The site on the archaeal RNA polymerase subunit Rpo5 posed a problem of mixed chemistry. Hydrophobic side chains from its helices and strands lay among glutamates and lysines, so a nanobody had to cover greasy surface while giving the neighbouring charges polar partners. All structures and binding outcomes here were predictions, with no affinity measurements behind them.

Target sequence: MPKTIKIQDHILVPKHVLLTKEEAQALFSKYNITPSQMPMISAKDPAIKELNAEVGDVIKVLRNSQTEKDAVFFRIVKAD

Starting nanobody: QVQLQESGGGSVQAGGSLRLSCVASGSIFSNLPVDWYRQAPGKQRELVAGILLIGTTYYGDFVKGRFTISRDNAKNTVYLQMDSLKPEDTAVYYCAAYELRTSGSTRSYWGHGTQVTVSS

This is the structural model for those sequences.
């Protein structure tokens, strides 16, 4: 079932997308990723707190850039 | 190596519609997360829409329901349906796809862009 999710889109902050659990699981399976090896972000981080993320959720981060070196990267939500 | 090619751009009058396509080529096709971006002259590139591995979508705030991203896996194609076009939608539109690394960073692939021009 297709699903549309909201993004965190404040002018001074990179865009943050909270993945559904199904999308996160698919990502880990496709790339053979162990979640404990991923970079982490606090659930209370101002950039994501409006997304109501839970510990273990995955965040896609989209940075604006004028080059192909734009970092799109993923982080996992951790407890403080 | 994955290469992306956008198509479907062109000129339309305000209120019109266009459908952009992003076709992936290469010897290995796989579902990748795909984003559409746009860039007008003198402005920063901005996110238009994205579609994740199993089909979940998201949109930039300015889209306000006017655009729809979708994917046809059989054709290795991602679409951006653009309705109710406005002159401020005039830009070069790019698709980008991402392969995730264990570090959480990505390898990105970009198309060359397709021009959309909306006249009043």

Residues were numbered sequentially along each chain, with no antibody numbering scheme. Each candidate carried one or more swaps in the nanobody and was compared with the template, the best design up to that point.

Swapping aspartate 35 to tyrosine, isoleucine 54 to asparagine and tyrosine 98 to phenylalanine made the first candidate far less likely to bind, by the model. It could not be placed reliably on the target. In the template, Asp35 in CDR1 formed a salt bridge with target Lys60, Ile54 in CDR2 lay against target Glu22 and Glu23, and Tyr98 in CDR3 rested on target Val72. Losing the charge pair may have hurt, but the swaps were not tested separately.

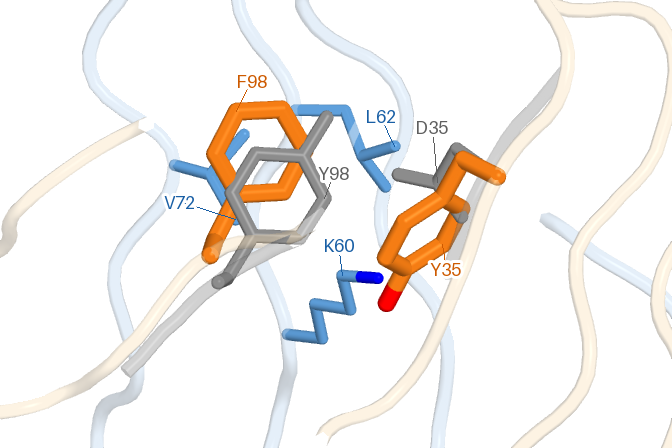
Aspartate 35 to tyrosine and tyrosine 98 to phenylalanine, overlaid on the template pose near target Lys60, Leu62 and Val72, with old side chains gray, new ones orange and target residues blue. Each close-up shows one of several predicted models, with close polar atoms joined by dashes; the text counts only contacts that most of the models share.

With threonine 56 to leucine, predicted affinity decreased sharply, and no dependable pose emerged. The CDR2 threonine had touched target Lys3 and Ile5 and hydrogen-bonded to target Glu23 through both backbone and side chain. Leucine was bulkier and had no hydroxyl, probably a poor match for that carboxylate.

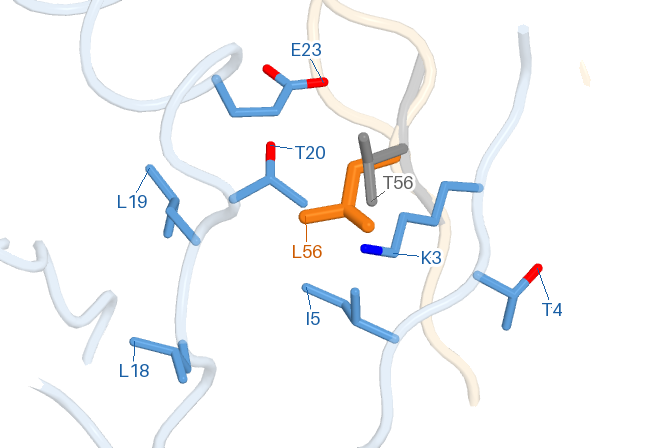
Threonine 56 to leucine, overlaid on the template pose near target Lys3, Ile5 and Glu23.

Changing leucine 53 to isoleucine left predicted affinity about level, so the template stayed. This CDR2 residue kept its backbone hydrogen bond to target Glu23 and its contacts with Ala26 and Leu27. It let go of target Lys30, against which binder Asn31 now settled, perhaps in compensation.

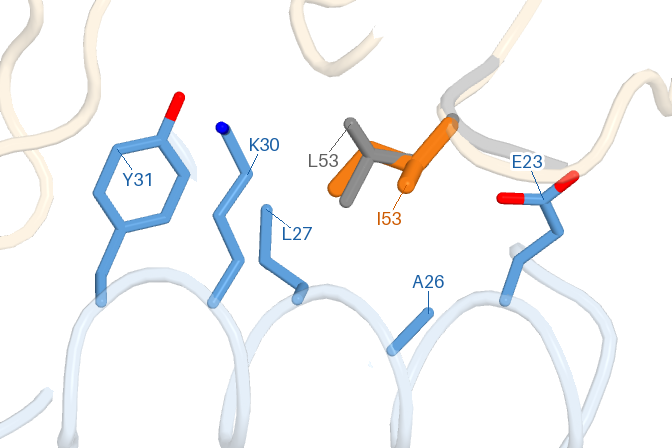
Leucine 53 to isoleucine beside target Glu23, Ala26, Leu27 and Lys30.

A candidate combining leucine 52 to arginine, threonine 57 to alanine and leucine 100 to isoleucine was much less likely to bind, by the model, and its placement was uncertain. Binder Leu52 had lain against target Leu19 and Glu23, Thr57 had hydrogen-bonded to target Lys3, Thr4 and Ile5, and Leu100 in CDR3 had covered target Leu27, Tyr31, Ile33 and Phe74. Burying an arginine was one possible cost among several.

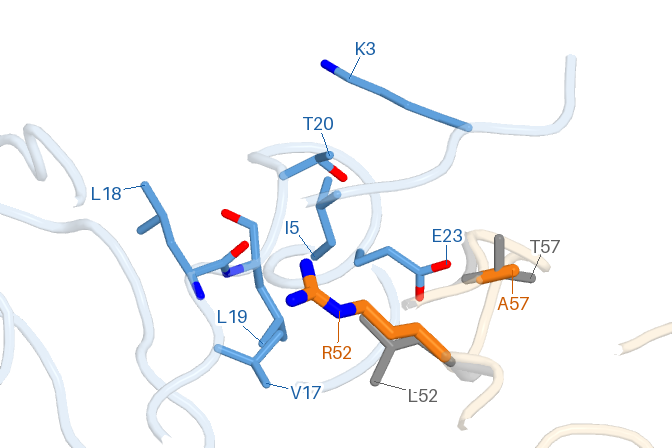
Leucine 52 to arginine and threonine 57 to alanine, overlaid on the template pose near target Lys3, Ile5, Leu19 and Glu23.

Isoleucine 54 to phenylalanine, glycine 55 to serine and leucine 100 to aspartate together caused a large decrease in predicted affinity. No trustworthy complex was obtained. The backbones of binder residues 54 and 55 had both bonded to target Glu23, an arrangement that larger side chains might have disturbed, while the aspartate brought charge to a hydrophobic patch.

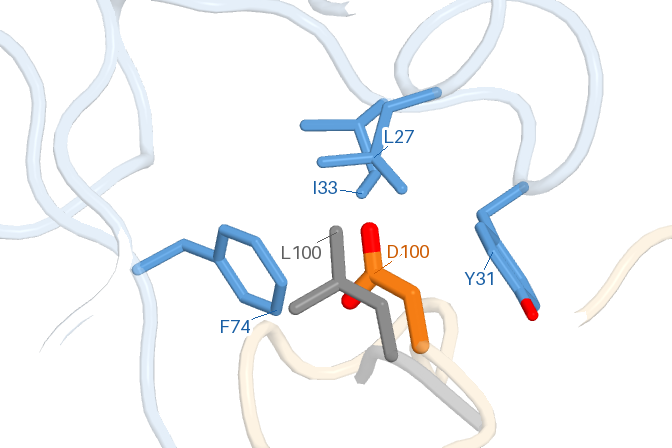
Leucine 100 to aspartate, overlaid on the template pose among target Leu27, Tyr31, Ile33 and Phe74.

Leucine 53 to asparagine, threonine 56 to serine and serine 105 to tyrosine gave a candidate far less likely to bind, by the model, with no reliable pose. Asparagine removed a hydrophobic partner for target Ala26 and Leu27, serine preserved the hydroxyl that had faced target Glu23, and tyrosine added bulk where CDR3 had only grazed target Val72 and Phe73. Their individual effects could not be separated.

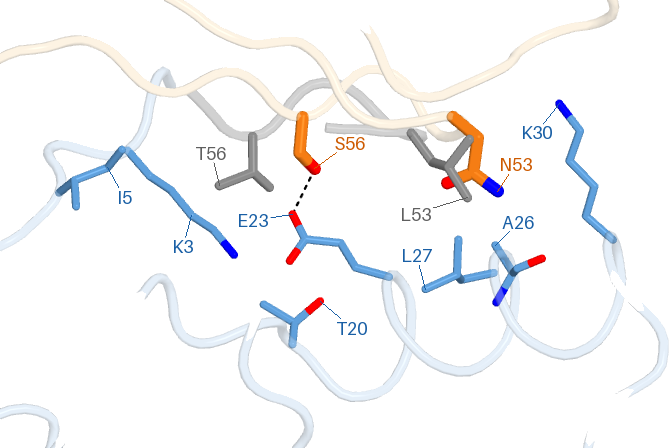
Leucine 53 to asparagine and threonine 56 to serine near target Glu23, Ala26, Leu27 and Lys30.

After asparagine 31 to glycine, predicted affinity was essentially unchanged, and the template was retained. The CDR1 backbone hydrogen bond to target Lys30 gave way to a glancing contact, suggesting that it had contributed little.

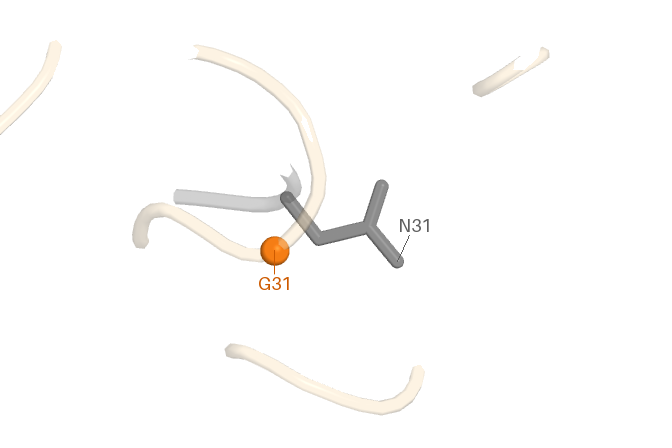
Asparagine 31 to glycine, with no target residue close enough to be drawn.

Leucine 53 to phenylalanine left the modelled interface about as good as before and was not adopted. The ring gave up target Ala26, kept Leu27 and Lys30, and reached Tyr31 and Phe74, while the backbone bond to Glu23 survived. The position seemed to tolerate several hydrophobic shapes.

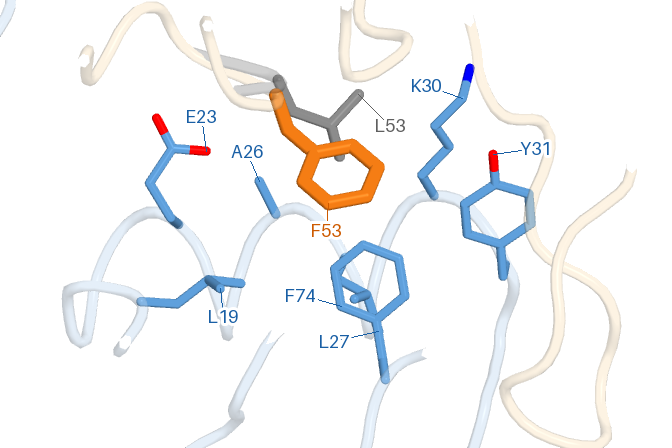
Leucine 53 to phenylalanine near target Ala26, Leu27, Lys30, Tyr31 and Phe74.

When leucine 53 to methionine joined tyrosine 58 to tryptophan and tyrosine 59 to asparagine, the modelled interface deteriorated badly. Methionine reproduced the leucine's contacts, so suspicion fell on the other CDR2 swaps. Binder Trp58 lost the tyrosine's hydrogen bond to target Lys60 and shifted from target Ile5 and Ile7 toward Lys15 and Leu62. Binder Asn59 no longer rested on target Thr4.

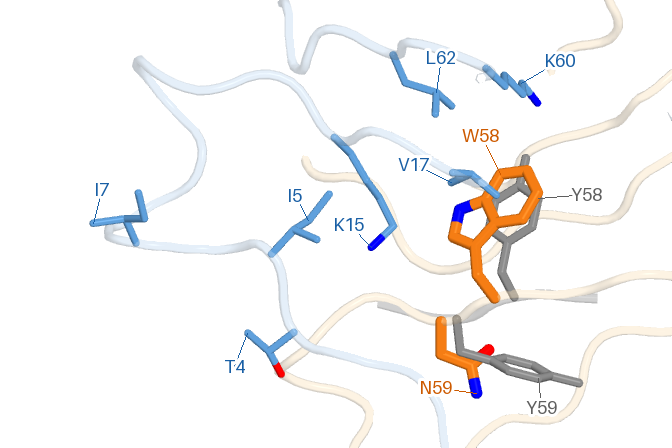
Tyrosine 58 to tryptophan and tyrosine 59 to asparagine near target Thr4, Ile5, Ile7, Lys15, Lys60 and Leu62.

Leucine 100 to tyrosine increased predicted affinity, and this candidate became the template. The tyrosine kept contact with target Tyr31, Ile33 and Phe74 but lost Leu27. A flat ring may have suited those aromatic neighbours better, although the contacts alone did not explain the gain.

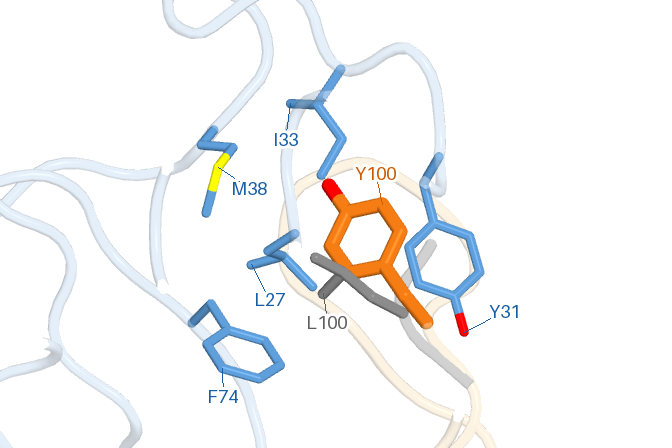
Leucine 100 to tyrosine among target Leu27, Tyr31, Ile33 and Phe74.

With isoleucine 54 to leucine, the modelled interface improved, and the swap was carried forward alongside Tyr100. Leucine retained the contacts with target Glu22 and Glu23, including the backbone hydrogen bond, and also reached Ala26. Branching farther from the backbone probably fitted this helix better, even though framework Leu47 lost touch with target Leu62.

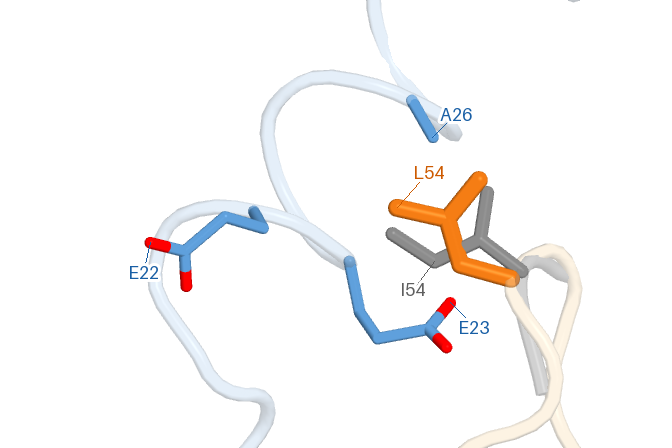
Isoleucine 54 to leucine against target Glu22, Glu23 and Ala26.

Serine 108 to tryptophan made the nanobody far less likely to bind, by the model. The CDR3 serine had hydrogen-bonded to the backbone of target Ala71, whereas the indole simply leaned on Ala71 and Val72. Binder Gly104 also lost its backbone pairing with target Phe74, and binder Thr106 lost contact with that residue, suggesting that the bulk displaced the loop.

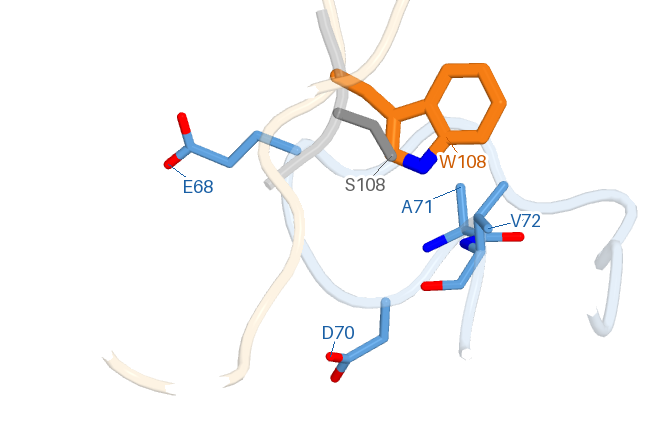
Serine 108 to tryptophan beside target Ala71 and Val72.

Predicted affinity decreased steeply with leucine 54 to phenylalanine. The ring touched the same target residues, Glu22, Glu23 and Ala26, but the backbone hydrogen bond to Glu23 disappeared. Binder Leu53 drew away from target Lys30 and binder Thr56 lay less closely against Glu23, as though the ring had pushed CDR2 off the helix.

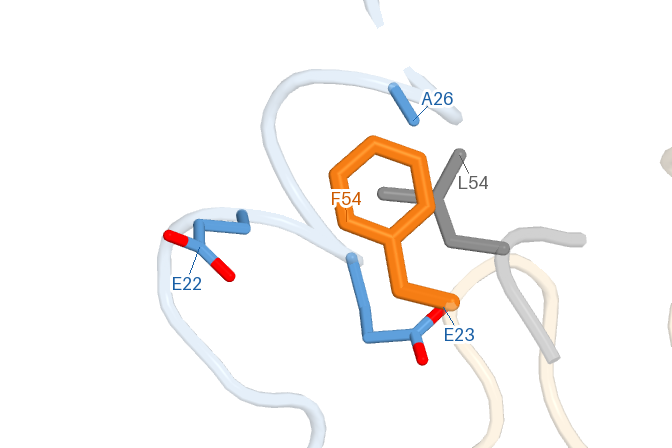
Leucine 54 to phenylalanine against target Glu22, Glu23 and Ala26.

On swapping leucine 52 to isoleucine, the modelled interface deteriorated greatly. Both side chains met target Leu19 and Glu23, and a few contacts were even gained elsewhere, so the contacts did not account for the result. Branching next to the backbone may have strained CDR2.

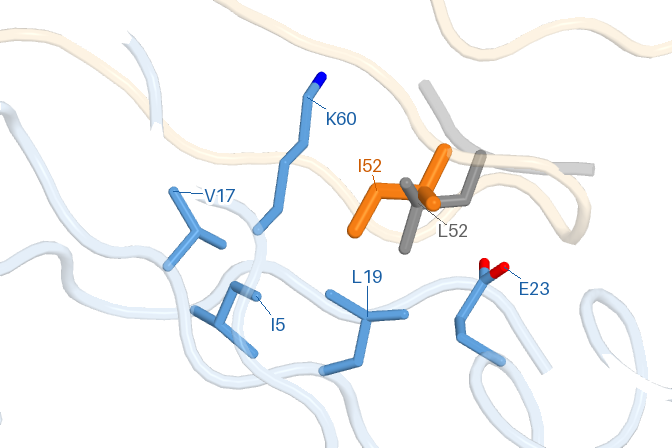
Leucine 52 to isoleucine near target Leu19 and Glu23.

Threonine 56 to serine, glutamate 99 to arginine and serine 103 to lysine yielded a candidate more likely to bind, by the model, and all three entered the template. Binder Ser56 preserved the threonine's hydrogen bonds to target Glu23. In CDR3, Arg99 only skimmed target Tyr31, as the glutamate had, and Lys103 brushed target Gln37, Met38 and Pro39. The contacts had hardly changed, and no single swap could be credited.

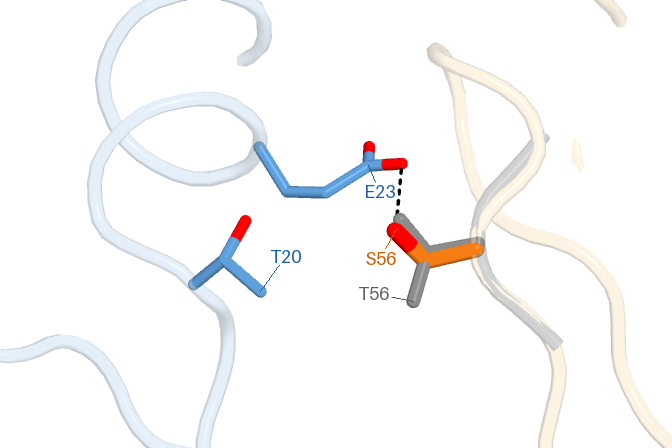
Threonine 56 to serine beside target Thr20 and Glu23.

Predicted affinity decreased with leucine 53 to threonine. The backbone bond to target Glu23 and the contact with Ala26 remained, but Leu27 and Lys30 were lost. Given that isoleucine and phenylalanine had been tolerated, threonine was probably too small and polar.

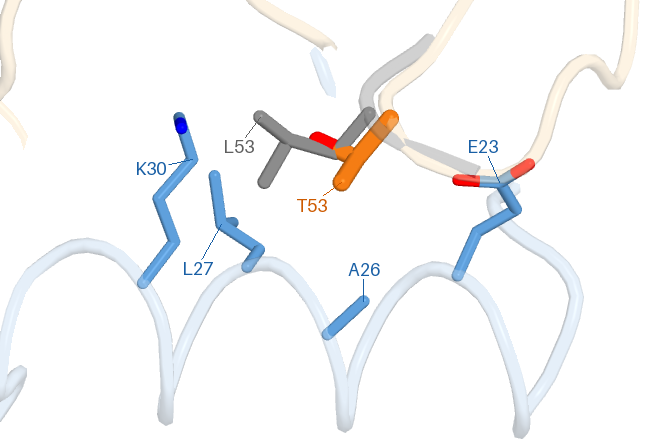
Leucine 53 to threonine near target Glu23, Ala26, Leu27 and Lys30.

Reverting tyrosine 100 to leucine made the design less likely to bind, by the model. Leucine regained target Leu27, but binder Gln44 lost its hydrogen bond to target Asn64, Ser108 lost its bond to target Ala71, and Asp35 parted from target Leu62. The tyrosine may therefore have helped seat the whole nanobody.

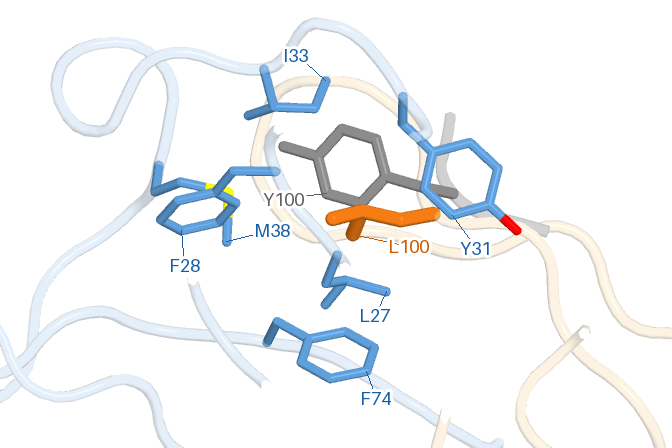
Tyrosine 100 to leucine among target Leu27, Tyr31, Ile33 and Phe74.

The best design overall carried Leu54, Ser56, Arg99, Tyr100 and Lys103. It had a confidently modelled interface and was predicted to be far more likely to bind than the starting nanobody.

Final sequence: QVQLQESGGGSVQAGGSLRLSCVASGSIFSNLPVDWYRQAPGKQRELVAGILLLGSTYYGDFVKGRFTISRDNAKNTVYLQMDSLKPEDTAVYYCAAYRYRTKGSTRSYWGHGTQVTVSS

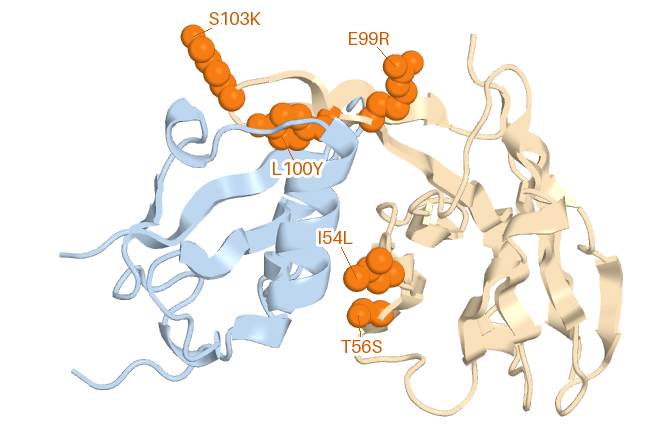
The final complex, with the target pale blue, the nanobody pale orange and side chains that differ from the start shown as orange spheres.

The predictions favored a CDR2 wrapped around target Glu23, bonding to it through the backbone of binder residues 53 to 56 and a small hydroxyl side chain at 56. Leucine was preferred at binder positions 52 and 54, while 53 needed a sizeable hydrophobe able to reach target Leu27. Tyrosine at binder position 100 suited target Tyr31, Ile33 and Phe74. Binder Asp35, Tyr58 and Tyr98 gave target Lys60 polar partners, though none was varied alone, and Gly104, Thr106 and Ser108 tied CDR3 to the target backbone between Lys69 and Phe74. The predictions disfavored isoleucine at binder position 52, threonine at 53, and bulky replacements at 54, 56 and 108 that risked breaking these hydrogen bonds.